The starting design is a nanobody (VHH) of 115 residues, set against a Streptomyces protein of the gamma-glutamyl-gamma-aminobutyrate hydrolase family. Every structure here is a computer prediction, and every effect on binding is judged from those predictions rather than measured.

Target sequence: MRPGTCPAKTASGPPRPRWSRRWGHRHDRFRGRLPVKEVGGGDLAPHRYGATDTHDSVYDVDDLQDTFDLQVAWRALESGLPLLAVCRGMQVVNVALGGTLEQDMGGPQREHRHLVHPVAIRRGTLLEQATGAEKVEASCYHHQRVDRLGGGLEVTARAADGTPEGLELPEARGWFTAVQWHPEDTAHEDAAQHGLFAALVRAAR

Starting design: QVQLVESGGGLVQAGGSLRLSCAASGFTISNGYVAWYRQAPGKEREWVAAIYGSRGGTKYADSVKGRFTISRDNAKNTVYLQMNSLKPEDTAVYYCYVFNDDIYWGQGTQVTVSA

The two are predicted to dock like this:
């Protein structure tokens, strides 16, 4: 399904399930030396980043899932296991280090929902090394973004509107990079996106 | 019972020093990500310094680098922030933050630096 369109599904393409992509095999989430990859799920509970109010757009909060995801992120960071945090996973790491999220980026005209859009990557980062690029076309499915950056994190990629789309932790014990988009959506046809997963696998060896 | 308790805040003249402490009970900080944040009136809470995991690597915000030192005493389960050469713009509530298997915030301690 292409951004900005809602084609009839009677004669073409399967329906896109909302966040029901949590067929989460353990290897898709955590596998000792493999990334945290959040497959499905809702927004982080606002209290996890100190918010006292909840925006109407916040959906499908699961506080127990938040606890689990925070614990896995910590275990990977502390032990030095290679970590690729994707989409929700980037937000979890940001919150884990004391950062916050903007609960709603705005209405349907925001280019970060159901879009493929250019993201600029900073030179000298693990993300640049992994993708082999300073710009990628990123498949985005998010309505929230990083607000306050977690302590010690650095922004490694940005969308055209300045939205942080990549984070790294230079003091991390092991290989760590995070992206706000979904590299898995286009890795089969985009060498830069495939390179991100290849780099994770190489770091795990 | 899990607690983080900050202490050591107060009023100090510009150019002076203070040492903040954050004592943890109910969990161990020796392997945690431990940070200090601060919030001045009317401003967003900002990161100040962190000490990482079991290796104890440290990082500082540019605004405090060279003046502040974070350290950890694992035997006392306590982290410190030594603040030297204090400036009026360092006036804020200082919060201890710990992340290990969960997120913990302290209650905050006031630091006021008079001109």
């Amino acid at each position: 399904m292409r951004p900005g369109t809602c084609p009839a599904k009677t004669a073409s393409g399967p329906p896109r399930p909302r966040w029901s992509r949590r067929w989460g095999h353990r290897h898709d989430r955590f596998r000792g030396r493999l990334p945290v990859k959040e497959v499905g799920g809702g927004d982080l509970a606002p209290h996890r980043y100190g918010a006292t109010d909840t925006h109407d757009s916040v959906y499908d909060v699961d506080d127990l899932q938040d606890t689990f995801d925070l614990q896995v992120a910590w275990r990977a960071l502390e032990s030095g296991l290679p970590l690729l945090a994707v989409c929700r996973g980037m937000q979890v790491v940001n919150v884990a280090l004391g950062g916050t999220l903007e609960q709603d980026m705005g209405g349907p005209q925001r280019e970060h929902r159901h879009l493929v859009h250019p993201v600029a990557i900073r030179r000298g980062t693990l993300l640049e090394q992994a993708t082999g690029a300073e710009k990628v076309e990123a498949s985005c499915y998010h309505h929230q973004r990083v607000d306050r950056l977690g302590g010690g994190l650095e922004v490694t990629a940005r969308a055209a509107d300045g939205t942080p789309e990549g984070l790294e932790l230079p003091e991390a014990r092991g290989w760590f990079t995070a992206v706000q988009w979904h590299p898995e959506d286009t890795a089969h046809e985009d060498a830069a996106q495939h390179g991100l997963f290849a780099a994770l696998v190489r770091a795990a060896r | 019972q899990v607690q983080l308790v900050e202490s050591g805040g107060g009023l100090v003249q510009a150019g002076g020093s203070l040492r903040l402490s954050c004592a943890a009970s109910g969990f161990t900080i020796s392997n945690g990500y431990v940070a200090w944040y601060r919030q001045a009136p009317g401003k967003e809470r900002e990161w100040v310094a962190a000490i990482y995991g079991s290796r104890g690597g440290t990082k500082y915000a540019d605004s405090v680098k060279g003046r502040f030192t974070i350290s950890r005493d694992n035997a006392k389960n306590t982290v410190y922030l030594q603040m030297n050469s204090l400036k009026p713009e360092d006036t804020a509530v200082y919060y201890c933050y710990v992340f290990n298997d969960d997120i913990y915030w302290g209650q905050g301690t006031q630091v006021t630096v008079s001109a």

Residues are numbered sequentially along each chain, not by an antibody scheme. The nanobody uses its framework face as well as its three CDR loops. Its Y33, Y97 and F99 cover a largely nonpolar patch formed by target L70, W74 and V95 to G98, while framework Y37 and W47 lie against glycine-rich target loops. On one side, CDR2 reaches target E78, E154 and L169 to R173. On the other, binder D101 and D102 form salt bridges with target R75 and R48. Each mutant is compared with the reference, meaning the best design so far.

We begin with Y97→L in CDR3. The tyrosine rests on target A96, L97 and G98 and hydrogen-bonds to the backbone of V95, A96 and G98. The prediction is a far worse binder. No reliable complex emerges, so there are no new contacts to read. Leucine keeps the hydrophobic character, but it probably cannot stand in for a long, flat side chain with a polar tip.

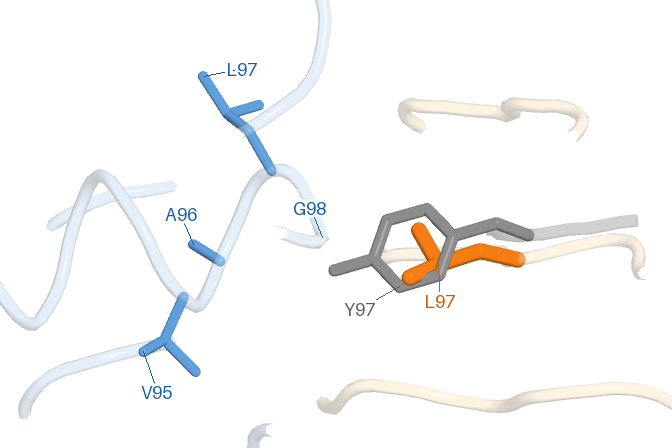
Y97→L beside target V95 to G98, with the old side chain gray, the new one orange and target residues blue. In every panel, a dashed line is a polar contact in that particular model; the text goes by what most predictions agree on, which may be fewer bonds.

Y97→Q puts an amide against the same stretch of target backbone. The computed result is much weaker binding, and the mutant has no dependable placement. Glutamine can form hydrogen bonds, but it is shorter and more flexible than tyrosine, so that ability alone seems insufficient.

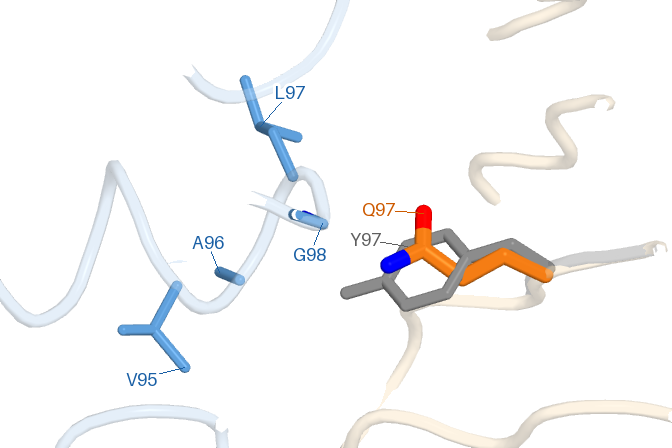
Y97→Q laid onto the reference pose, with target V95 to G98.

Y33→K moves us to CDR1, where the tyrosine lies against target W74 and L97 and hydrogen-bonds to the backbone of G151. What this replacement does, in the model, is sharply reduce binding. The docking becomes uncertain. A likely reason is that lysine removes a ring from nonpolar surroundings and brings a charge that is costly to bury.

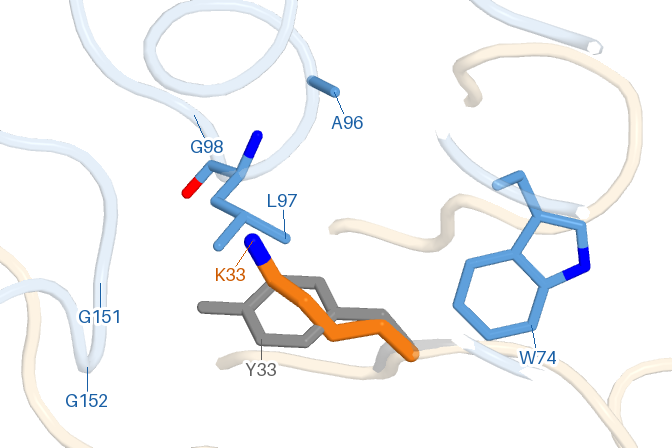
Y33→K laid onto the reference pose, with target W74, A96 to G98, G151 and G152.

Y97→T keeps a hydroxyl at the position that bonds to target V95, A96 and G98, but on a short side chain. In the predictions it falls far behind the reference and yields no trustworthy pose. Threonine's hydroxyl sits close to its own backbone, presumably too far from the groups that tyrosine reaches.

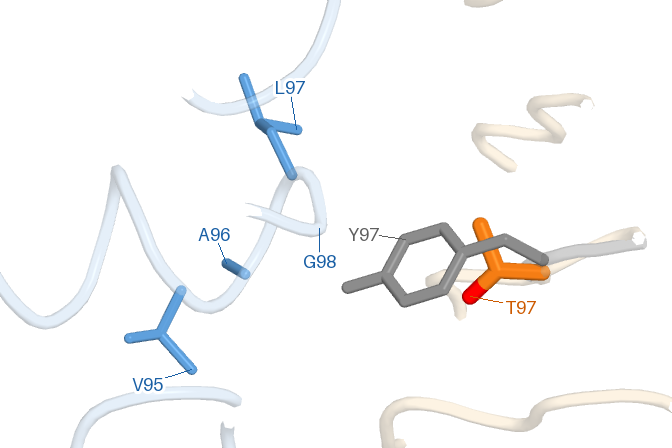
Y97→T laid onto the reference pose, with target V95 to G98.

G32→A adds a methyl group in CDR1, where the glycine only grazes target W74. This mutant is expected to bind more strongly than the reference. Alanine also just brushes W74, so its own contacts do not explain the gain. It may restrict the loop's flexibility and steady neighbouring Y33, which now also hydrogen-bonds to the backbone of target L97. G32→A is carried forward in the new reference.

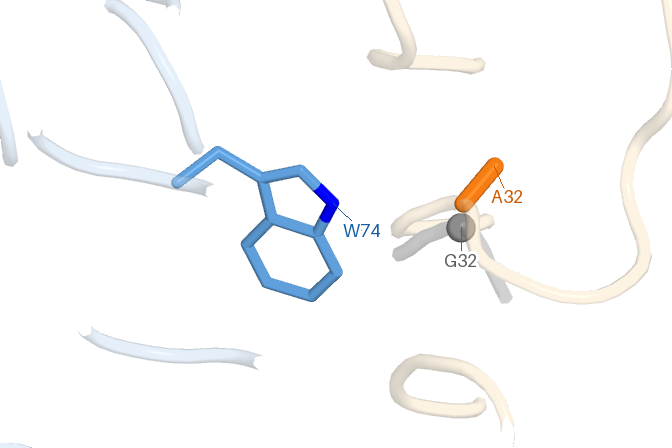
G32→A next to target W74.

Y52→R changes a CDR2 tyrosine that sits against target L169 and E171. On predicted binding, the reference has a large advantage. The mutant finds no convincing position on the target. Arginine might in principle pair with E171, but losing the tyrosine ring appears to matter more, and target R173 is a like charge nearby.

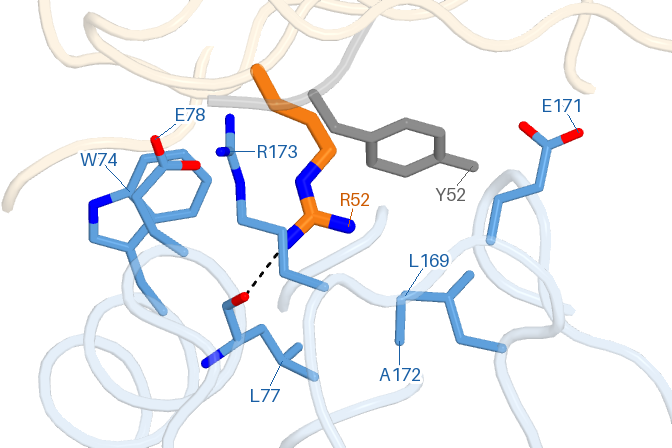
Y52→R among target W74, L77, E78, L169 and E171 to R173.

R55→G removes a CDR2 side chain that lies along target R173, placing two positive charges close together. The model gives a worse binder. Glycine hardly reaches R173, binder S54 loses its backbone hydrogen bond to target E78, and binder N31 and Y33 lose contacts with target W74. New contacts appear, from binder N31, N100 and I103 to target E78, W74 and L70 respectively, but do not compensate. The arginine's packing, or the loop shape it supports, seems worth more than the repulsion costs.

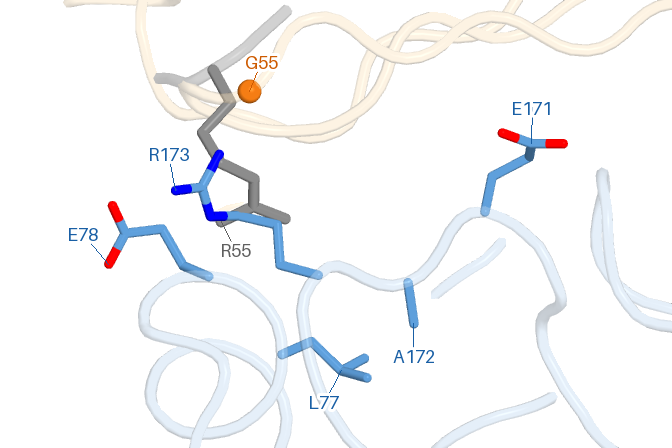
R55→G with target L77, E78 and E171 to R173.

A32→F puts a large ring where alanine lightly touches target W74. Weaker binding is computed. Despite its size, phenylalanine makes no more than glancing contact with W74. In CDR3, D101 loses a backbone hydrogen bond to target Q71, and I103 shifts from target R48 to V95. The extra bulk may disturb how the loops sit without adding useful surface.

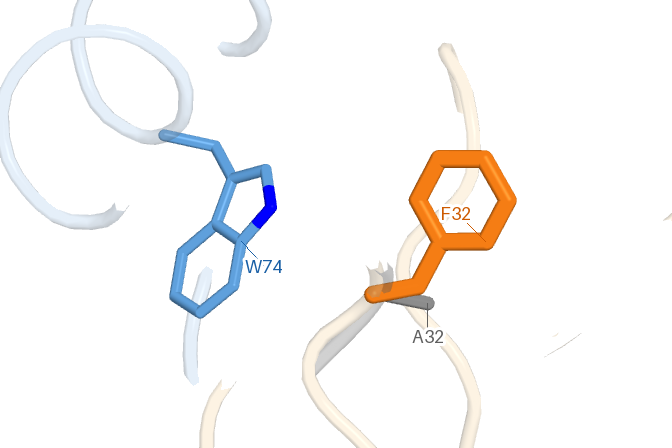
A32→F next to target W74.

Y52→H offers a smaller, more polar ring in place of the tyrosine on target L169 and E171. Its modelled effect is to reduce binding greatly. Histidine scarcely meets either residue. CDR1 suffers too: N31 and Y33 lose contacts with target W74, and Y33 loses its hydrogen bond to L97, although binder I103 gains target L70 and V95. Together with the arginine mutant, this suggests that position 52 needs the size and shape of tyrosine's ring.

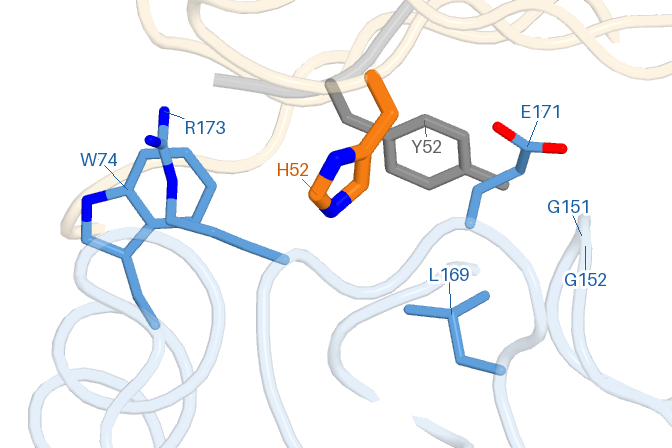
Y52→H with target W74, G151, G152, L169, E171 and R173.

Y97→V places a small, branched hydrophobe where tyrosine packs and hydrogen-bonds along target V95 to G98. It is predicted to perform far below the reference, with no well-defined complex. Valine presumably leaves a gap and gives the target backbone no polar partner.

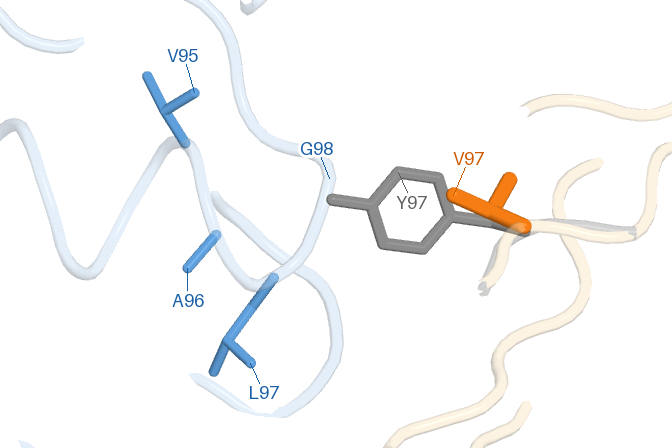
Y97→V laid onto the reference pose, with target V95 to G98.

Y97→W presents a larger aromatic side chain to that same segment. We expect much weaker binding than the reference, and again the model cannot place the nanobody with confidence. Tryptophan is wider, and its NH points differently from a tyrosine hydroxyl. With all five replacements faring badly, the likely requirement is tyrosine's particular combination of ring, length and polar tip.

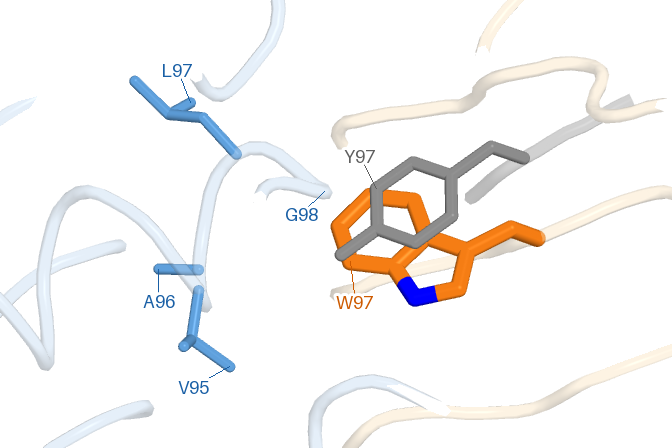
Y97→W against target V95 to G98.

F99→L changes the CDR3 ring that nestles against target L70, W74 and A96. The computed comparison strongly favors the reference. The mutant has no reliable binding pose. Leucine is nonpolar too, but probably cannot span these residues or meet the tryptophan as a broad ring does.

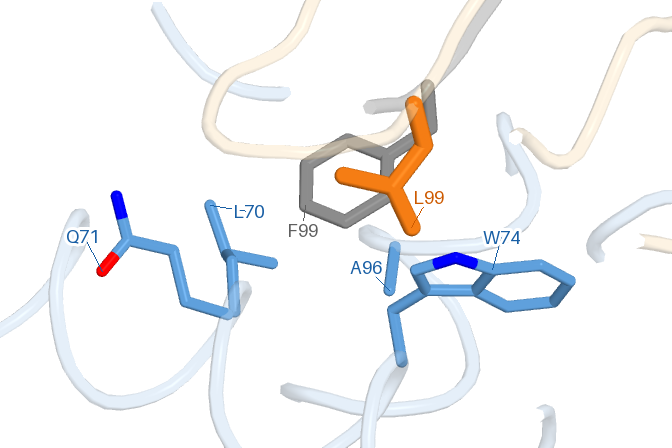
F99→L with target L70, Q71, W74 and A96.

Y33→V shortens the residue that packs against target W74 and L97 and bonds to the backbone of L97 and G151. A far worse binder is predicted, with no credible docked arrangement. Valine brings no charge, so the problem seen with lysine probably goes beyond charge to the missing ring.

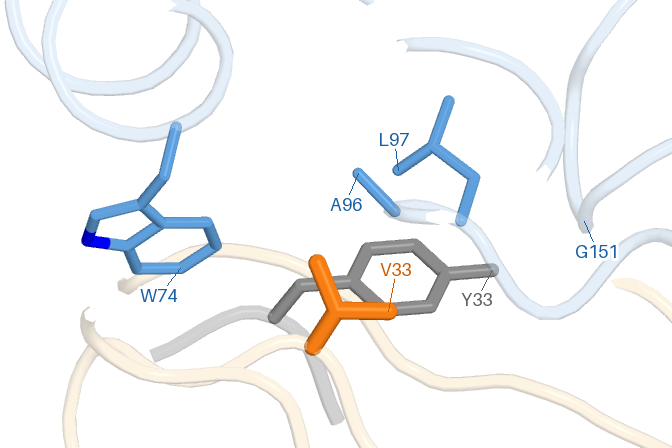
Y33→V with target W74, A96, L97 and G151.

Y33→L sets a longer aliphatic side chain in the tyrosine's place against target W74 and L97. Computed binding is much weaker, and the pose is again uncertain. Extra reach does not rescue the position, which suggests that a flat aromatic surface matters here.

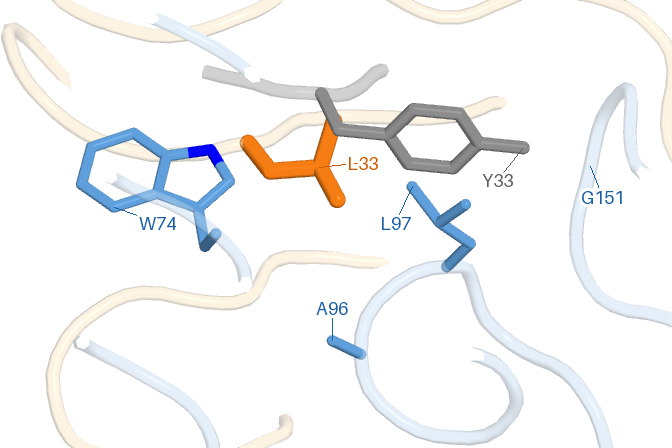
Y33→L with target W74, A96, L97 and G151.

G53→Q adds a side chain in CDR2, where glycine makes only faint contact with target W74 and E78. The predicted effect is a large drop in binding. Glutamine does hydrogen-bond to the backbone of target L77 and pack against E78. Binder I103 also gains target L70 and V95, and binder R45 moves away from the like charge of target R148. However, Y33 loses its packing on target W74 and its hydrogen bond to L97. The added bulk may lever the nanobody off the central patch, showing how a good local contact can cost more elsewhere.

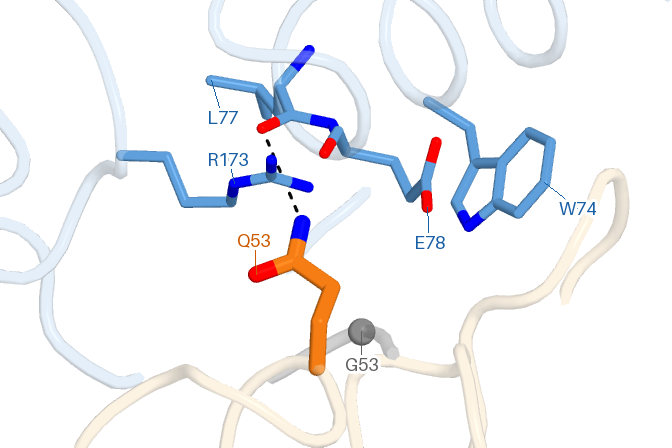
G53→Q with target W74, L77, E78 and R173.

I103→T changes a CDR3 residue at the edge of the interface, which in the reference leans on target R48. This mutant outperforms the reference in the predictions. Threonine has little contact with R48, while binder F99 gains packing against target Q71. A smaller, more polar residue may suit this charged edge and let CDR3 settle more closely. I103→T joins G32→A in the reference.

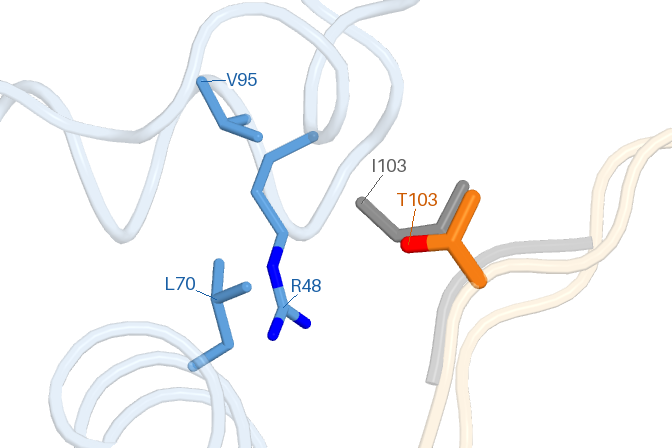
I103→T with target R48, L70 and V95.

Y33→F removes only the hydroxyl from the tyrosine that packs on target W74 and L97 and bonds to the backbone of L97 and G151. Stronger binding than the reference is expected. Phenylalanine keeps the packing and gives up the hydrogen bonds, while binder Y52 gains one to the G151 backbone. The ring thus appears to be what lysine, valine and leucine lack, and removing the hydroxyl may free G151 for another partner. Y33→F is kept.

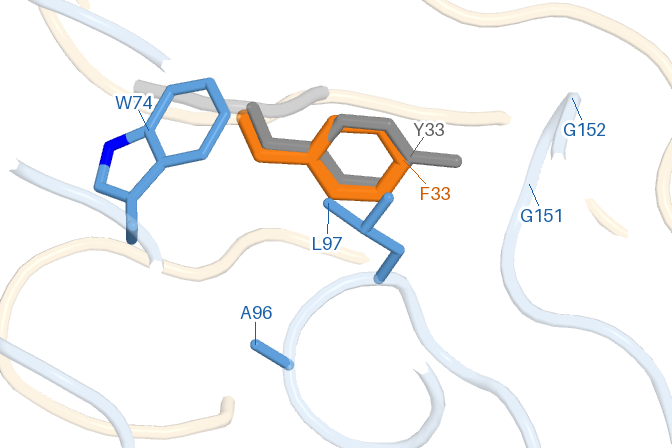
Y33→F with target W74, A96, L97, G151 and G152.

The best design overall combines G32→A, Y33→F and I103→T. Its interface is modelled with confidence, and it is predicted to bind far better than the starting design.

Final design: QVQLVESGGGLVQAGGSLRLSCAASGFTISNAFVAWYRQAPGKEREWVAAIYGSRGGTKYADSVKGRFTISRDNAKNTVYLQMNSLKPEDTAVYYCYVFNDDTYWGQGTQVTVSA

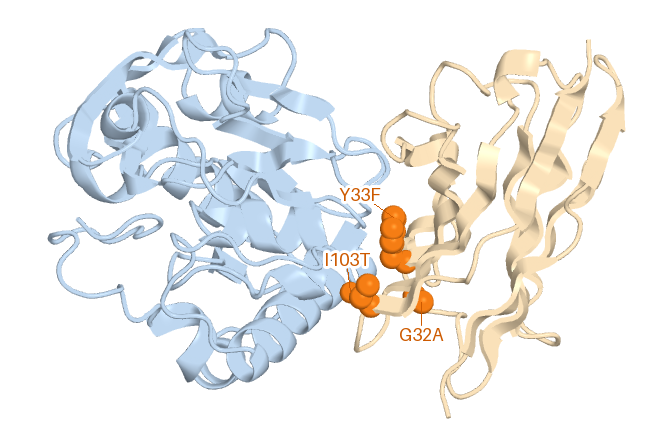
The whole final complex, with the target pale blue, the binder pale orange and side chains that differ from the start as orange spheres.

For this target, the predictions favor aromatic side chains with specific shapes. Binder position 97 wants tyrosine, to pack and hydrogen-bond along target V95 to G98. Positions 33 and 99 do best with phenylalanine against target W74 and its nonpolar neighbours. Position 52 wants tyrosine, lying on target L169 and E171 and bonding to G151.

Around this core, the predictions favor alanine at 32, glycine at 53, threonine at 103 and arginine at 55, despite the nearby like charge. The final model also relies on contacts never tested by replacement: binder Y37 and W47 on the glycine-rich loops, S54 with target E78, K59 with target E154 and E171, and D101 and D102 with target R75 and R48. The changes to avoid are aliphatic or charged substitutes for the core rings, a differently sized ring at 52 or 97, and added bulk at 32 or 53.